The target is osmotically-inducible protein Y from unclassified Acidobacteriota.

Target sequence: MITRQLVRRTAAAITIAWLLPLMFAACGKTVGETIDDATITARVKTALLNDPQVGGMKIDVDTTQGVVTMSGTVKDRAEETRAVELARKTPGVKDVKSTLQVNPQ

Starting nanobody, numbered sequentially along the chain: QVKLEESGGGSVQTGGSLRLTCAASGRIDSDYYMGWFRQAPGKEREFVSGIAVLLGIKGYADSVKGRFTISRDNAKNTVDLQMNSLKPEDTAIYYCAAIDLSGGVSPNSDDAYWGQGTQVTVSS

In silico complex, binder last:
């Protein structure tokens, strides 16, 4: 005769003991990180070169203490706005000064 | 002085893939932007894709986003363009260009080095 097993002790919940380390790589603490002016210049120039609207334009980029100065010639005001916007989005840029001239020719 | 050499061009059917390679040689002591440009018959040369080699920042023309991937090989000093899902509209001569990113000087023809070009033909 097969005996009945009616008595149950407390069921131990087996939890996975491997606690994964919580990495906040996406939420990095780079607030206040210093980026040198040469790196900022290279990043801004890259953003301009990658943009189909402004990538062929003769835009000079100079960076001093995080302040980007843009000079040269663009075809219209929309392209000036685009170039300034790309510079402002660039990491490390503190401010943007535009001396770009609009020359439709 | 930098010299550029393109390879990997050829003929494929629509939906096919090709991998272009741009090999740079010469003195490289600053950061470069390496870009792919193309020119179809009767059209002006247009931007395809580019990468700031040391920064790793990549760009793509809207017409190739999701189909083309630019990458670099640090050991070989090359930049590759993987072209997937090719269309007849992608038929062109593809040129590699290198543009010095150092200083405040804008890119222009004097600051750019160009390869000889490689033909890509995509048949229907």
């Amino acid at each position: 005769m097969i005996t009945r097993q009616l008595v149950r002790r407390t069921a131990a919940a087996i939890t996975i003991a491997w606690l994964l380390p919580l990495m906040f790589a996406a939420c990095g603490k780079t607030v206040g990180e210093t980026i040198d002016d040469a790196t900022i210049t290279a990043r801004v120039k890259t953003a301009l070169l990658n943009d189909p609207q402004v990538g062929g334009m003769k835009i000079d980029v100079d960076t001093t203490q995080g302040v980007v100065t843009m000079s040269g010639t663009v075809k219209d005001r929309a392209e000036e706005t685009r170039a300034v916007e790309l510079a402002r989005k660039t990491p490390g840029v503190k401010d943007v000064k535009s001396t770009l001239q609009v020359n439709p020719q | 002085q930098v010299k550029l050499e393109e390879s990997g061009g050829g003929s494929v059917q629509t939906g096919g893939s090709l991998r272009l390679t741009c090999a740079a040689s010469g003195r490289i002591d600053s950061d470069y932007y390496m870009g792919w440009f193309r020119q179809a018959p009767g059209k002006e040369r247009e931007f395809v894709s580019g990468i700031a080699v040391l920064l790793g920042i990549k760009g793509y023309a809207d017409s190739v986003k999701g189909r083309f991937t630019i990458s670099r090989d640090n050991a070989k000093n090359t930049v590759d363009l993987q072209m997937n899902s090719l269309k007849p509209e992608d038929t062109a001569i593809y040129y590699c260009a290198a543009i010095d990113l150092s200083g405040g000087v804008s890119p222009n023809s004097d600051d750019a080095y160009w390869g000889q070009g490689t033909q890509v033909t995509v048949s229907s």

None of these binders has been made or tested, and all structures and effects on binding are computed predictions.

## Mutant 1: A52L

The substitution A52L, in the binder's CDR2, ranks lower than the starting design. Alanine rests against T46 on a target helix, whereas with leucine the model cannot place the binder reliably. The space beside that threonine may be too tight for a larger side chain, and alanine stays.

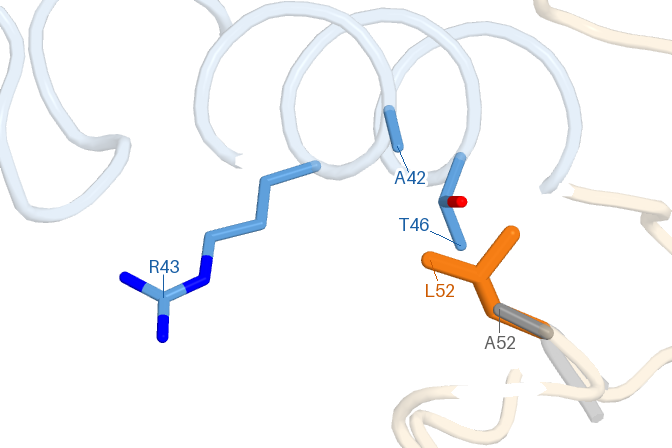
A52L laid onto the earlier pose near target A42, R43 and T46, with the old side chain gray, the new one orange and target residues blue. In every panel, a dashed line is a polar contact in that particular model; the discussion ignores those that don't recur across predictions.

## Mutant 2: L55Y

L55Y, also in CDR2, is computed to be unfavorable. Leucine lies against target A42 and R43. Tyrosine keeps target A42 but trades R43 for A11 and T39 as the binder shifts. The longer aromatic side chain seems to suit this helical patch less well, and leucine is retained.

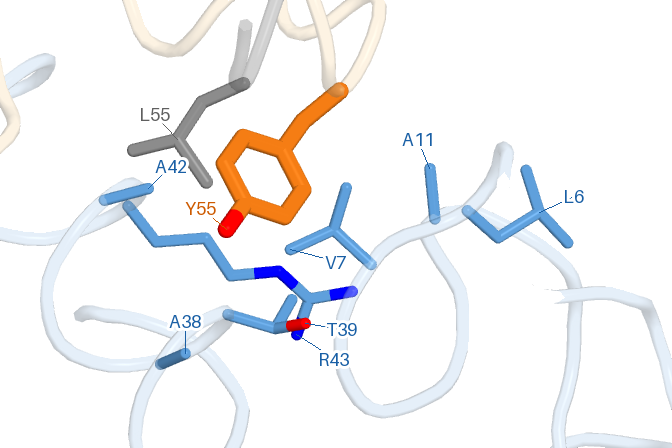
L55Y among target residues including A11, T39, A42 and R43.

## Mutant 3: G104A and P107I

Together, G104A and P107I in CDR3 rank higher, giving a new best design so far. Glycine only grazes target K45 and D60, while alanine, in a shifted pose, settles against target K58 and D60. Isoleucine keeps proline's contact with target L49 and adds target G55, including a hydrogen bond between the backbones. Proline lacks an amide hydrogen and restricts the chain, so replacing it may allow this pairing, but neither substitution can be credited alone.

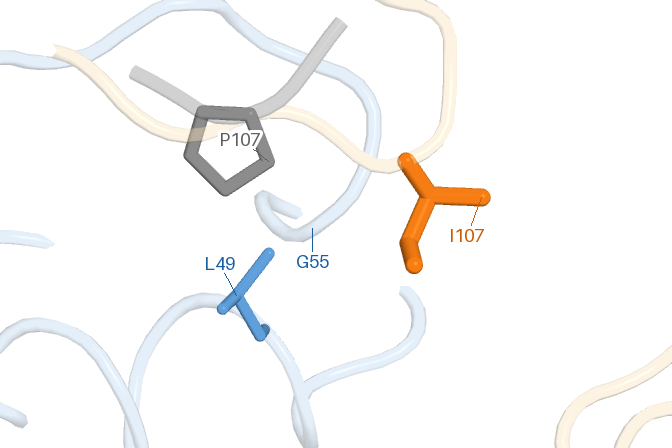
P107I beside target L49 and G55, with the old binder laid onto the new pose.

## Mutant 4: Y33W

With Y33W in CDR1, the nanobody is more likely to bind, by the model, and the substitution is carried forward. Tyrosine touches target T46, L49 and N50 and hydrogen-bonds to the last. Tryptophan keeps that bond and the packing against target L49. Elsewhere, binder L55 regains target A42 and R43, while binder L101 loses its packing against target K45. The broad indole plausibly covers the target's leucine better while still offering a hydrogen-bond donor.

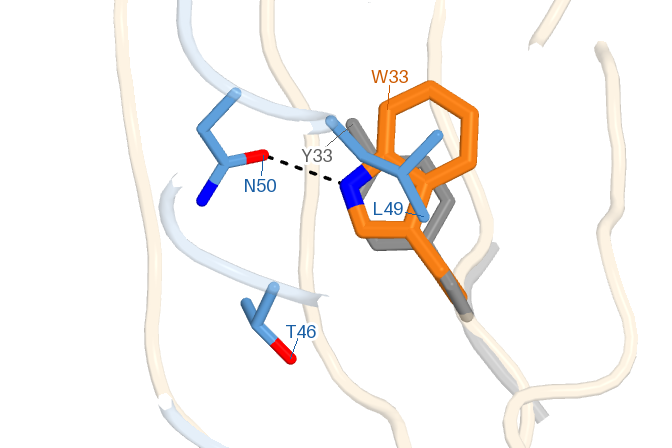
Y33W with target T46, L49 and N50.

## Mutant 5: A52S

A52S ranks far lower than the best design so far. Alanine's contact with target T46 disappears, and the binder adopts a different pose in which serine merely brushes target A38. Taken with the leucine mutant, this suggests that the position needs a side chain both small and nonpolar.

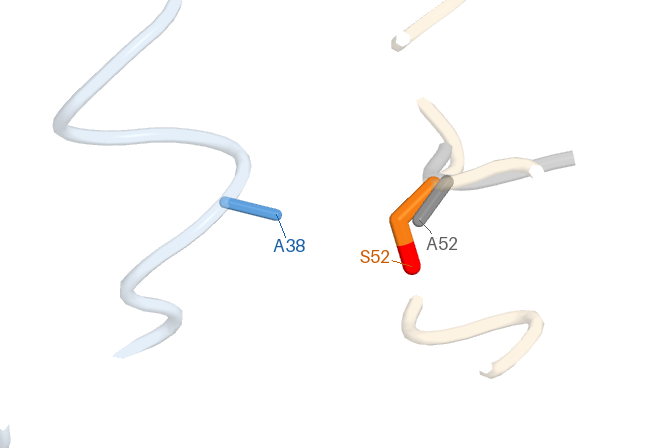
A52S near target A38, with the old binder laid onto the new pose.

## Mutant 6: G50Y and K58Q

The CDR2 pair G50Y and K58Q is computed to be strongly unfavorable. Both original residues lie at the fringe of target N50. Tyrosine now presses against target T46 and N50, while glutamine finds no lasting partner. The pose shifts, separating binder A52 from target T46 and binder L55 from target R43. The ring may displace its neighbors from the helix, though its effect cannot be separated from that of the glutamine.

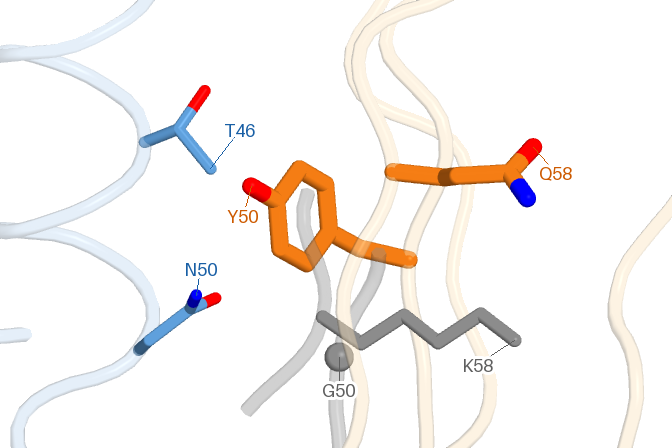
G50Y and K58Q with target T46 and N50.

## Mutant 7: L101K

By the model, L101K in CDR3 makes binding much less likely. The backbone hydrogen bond to target K45 survives, and lysine even adds packing against target K45 and L49, so the contacts alone do not explain the drop. One possible cost is placing a positive charge beside the target's lysine.

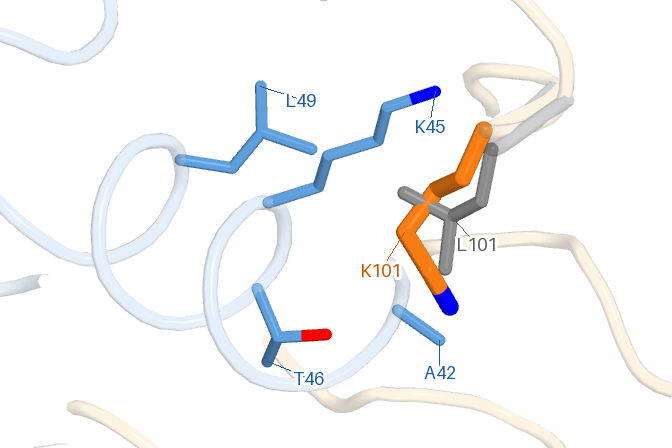
L101K with target A42, K45, T46 and L49.

## Mutant 8: D111I

D111I, in CDR3, is computed to be favorable and becomes part of the best design so far. Aspartate forms a salt bridge with target K58. Isoleucine instead lies against that lysine, and the neighboring binder D110 takes over the salt bridge. Lysine has a hydrocarbon stem as well as a charged tip, and the new arrangement appears to give each a suitable partner.

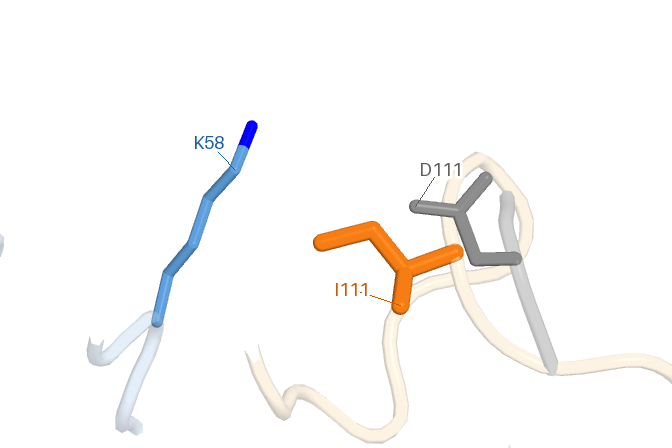
D111I beside target K58.

## Mutant 9: L101V

The substitution L101V ranks far lower. In the best design so far, leucine both lies against target K45 and hydrogen-bonds to it through the backbone. Valine keeps only the bond, the pose shifts, and binder D110 loses its salt bridge to target K58. Nonpolar character is apparently not enough here, and leucine's reach or shape may matter too.

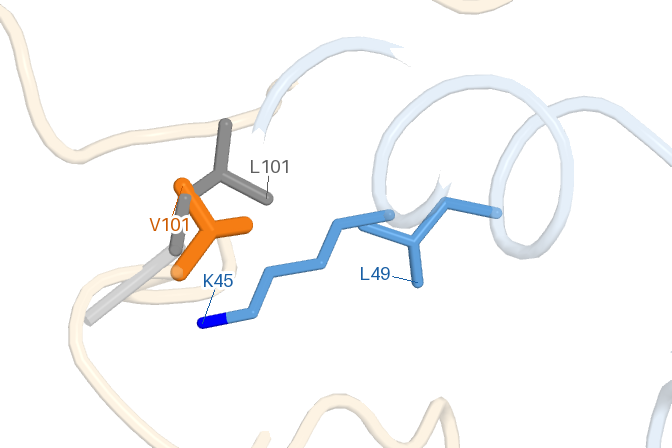
L101V near target K45 and L49, with the old binder laid onto the new pose.

## Mutant 10: A104R

A104R in CDR3 leaves the nanobody much less likely to bind, by the model. Alanine at this stage only skims target I59 and D60. Arginine lies against target D60 and forms a salt bridge with it, but binder S106 loses its hydrogen bond to the backbone of target M57. Burying charges costs hydration, and the new pair may return too little to offset that and the disturbance to the loop.

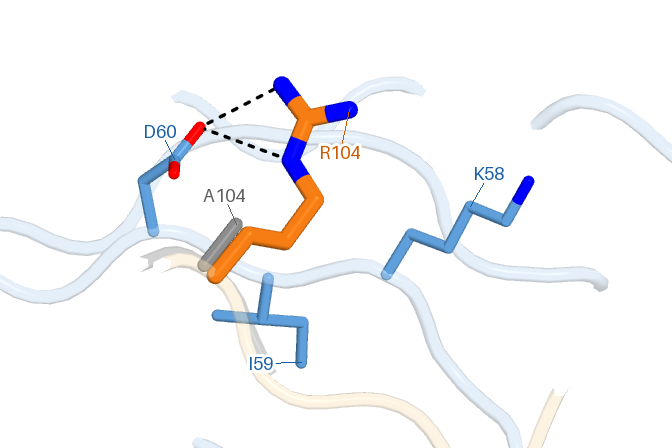
A104R with target K58, I59 and D60.

## Mutant 11: G59Q

G59Q, in CDR2, is computed to be highly unfavorable. Glycine makes only a glancing contact with target N50, and the glutamine mutant has no dependable predicted placement. There are thus no new contacts to interpret, although crowding or a loss of glycine's backbone freedom could be responsible.

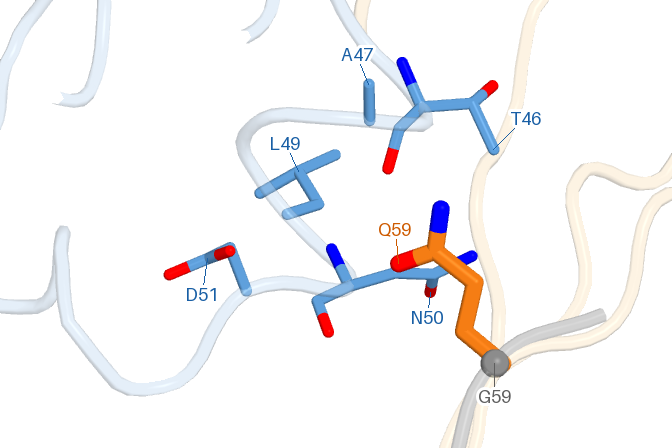
G59Q laid onto the earlier pose near target residues including A47, N50 and D51.

## Mutant 12: I99F and L101M

Combining I99F and L101M in CDR3 gives a mutant that ranks far lower. The original isoleucine meets target L49 and the leucine meets target K45. With both replaced, the model settles on no clear binding arrangement. This stretch may need particular aliphatic shapes, but either substitution could cause the loss.

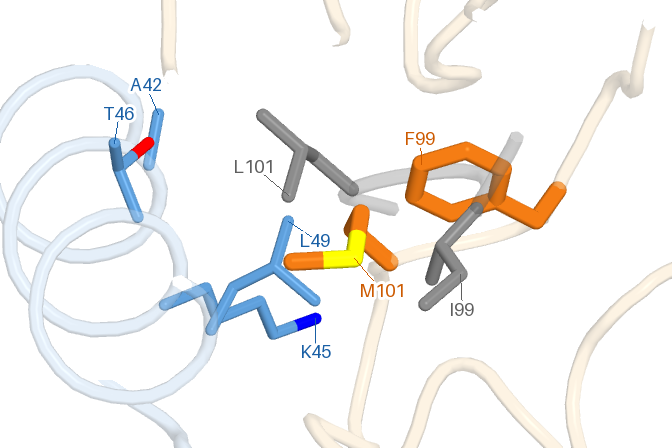
I99F and L101M with target A42, K45, T46 and L49.

## Mutant 13: G59M

G59M ranks far below the best design so far. Where glycine scarcely reaches target N50, methionine rests on target A47 and N50. Binder W33 also gains target T46, and binder S106 and I107 hydrogen-bond to the backbone of target G56 and G55, respectively. However, binder F47 loses target P52, and binder L55 loses target A42 and R43. As with glutamine, a long side chain here seems to upset the wider fit.

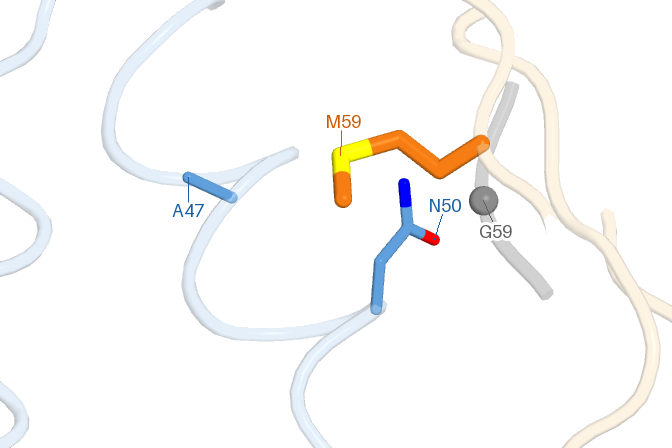
G59M with target A47 and N50.

## Mutant 14: I51F and S106L

I51F in CDR2 with S106L in CDR3 is computed to be very unfavorable. Binder position 51 hardly meets target N50 with either side chain. Serine hydrogen-bonds to the backbone of target M57 and touches target K58, whereas leucine moves to target K45 and D60. Binder L101 gains target A42, but binder V105 loses target K45, L49 and its backbone pairing with target I59. Disruption of CDR3 is a likely cause, although I51F may contribute.

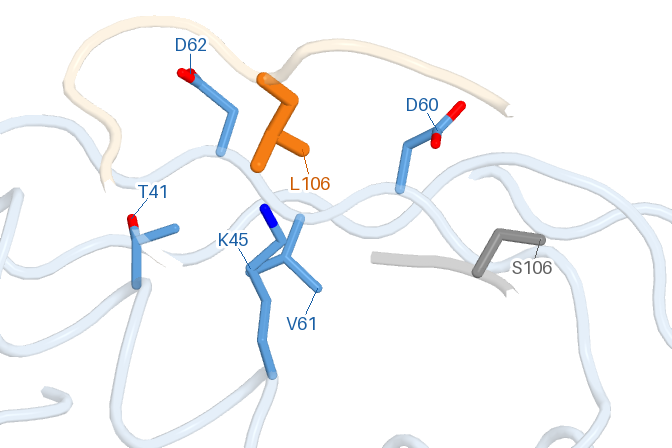
S106L near target residues including K45 and D60, with the old binder laid onto the new pose.

## Mutant 15: G50S and S102Y

With G50S in CDR2 and S102Y in CDR3, the model finds binding far less likely. The new serine turns a faint contact with target N50 into a hydrogen bond, while tyrosine gives up a marginal contact with target K45 and finds no stable replacement. As the pose shifts, binder F47 leaves target P52, and binder S106 loses target M57 and K58. The added bond apparently cannot repay these losses, and which substitution causes them is unresolved.

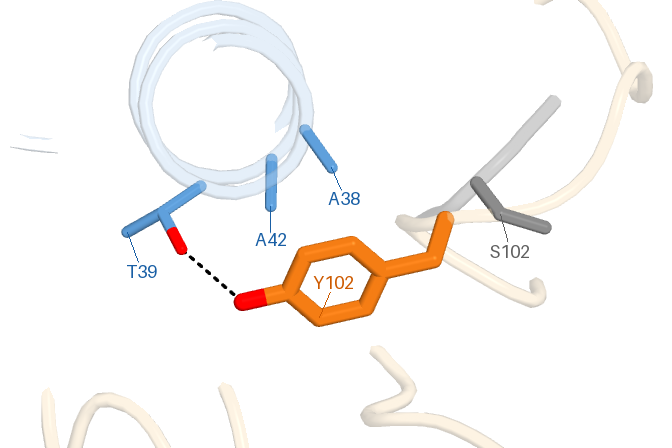
S102Y near target A38, T39 and A42, with the old binder laid onto the new pose.

## Mutant 16: W33L and I99F

The mutant carrying W33L in CDR1 and I99F in CDR3 ranks much lower. Both original residues lean on target L49, and tryptophan also hydrogen-bonds to target N50. Afterward, the binder's placement is uncertain. A leucine side chain cannot supply that bond, and phenylalanine may fit poorly, but I99F has only appeared in pairs and cannot be blamed alone.

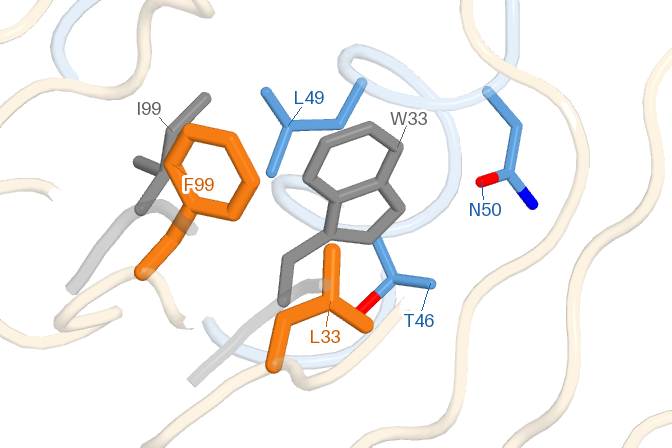
W33L and I99F with target T46, L49 and N50.

## Mutant 17: I111W

I111W in CDR3 is computed to be strongly unfavorable. Isoleucine sits against target K58, whereas tryptophan makes no consistent target contact, and binder D110 loses its salt bridge to that lysine. The indole is probably too bulky for the arrangement that isoleucine supports.

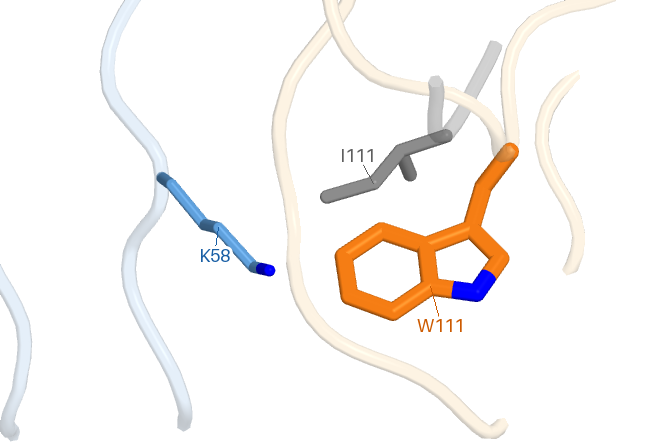
I111W beside target K58.

## What the predictions favor

The best design overall is mutant 8, which carries Y33W, G104A, P107I and D111I. It ranks far higher than the starting nanobody, and its interface is predicted with confidence.

Final sequence: QVKLEESGGGSVQTGGSLRLTCAASGRIDSDYWMGWFRQAPGKEREFVSGIAVLLGIKGYADSVKGRFTISRDNAKNTVDLQMNSLKPEDTAIYYCAAIDLSGAVSINSDIAYWGQGTQVTVSS

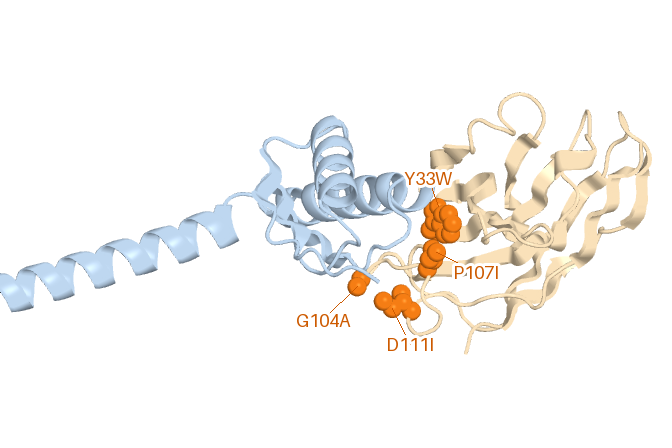
The whole final complex, with the target pale blue, the binder pale orange and the side chains that differ from the start as orange spheres.

Along the target's helix, the predictions favor closely fitted nonpolar side chains. Binder W33 and I99 cover target L49, with the tryptophan also hydrogen-bonding to target N50, and the binder's framework F47 meets target N50 and P52. The binder's small A52 and aliphatic I57 sit against target T46, and its L55 spans target A42 and R43. Target K45 is held by backbone hydrogen bonds from binder L101 and G103, with leucine preferred to lysine or valine at 101.

Along the target's loop and strand, the favored design combines backbone recognition with compact side chains. Binder V105 nestles among target K45, L49, M57 and I59 and pairs with the backbone of the last, while the small, polar binder S106 bonds to the backbone of target M57. Target K58 is best served by an acid at binder position 110 beside isoleucine at 111. Binder A104 and I107 are favored as a pair, though neither is a main contact in the final complex.

The predictions disfavor added bulk or polarity at binder position 52, long side chains in place of glycine at 59, positive charges at 101 and 104, and large aromatics at 55 and 111. Replacements at binder positions 50, 99 and 106 also fare poorly, though only paired substitutions support that caution. Against this target, a new contact, even a salt bridge, is often predicted to be a poor trade when established contacts elsewhere are lost.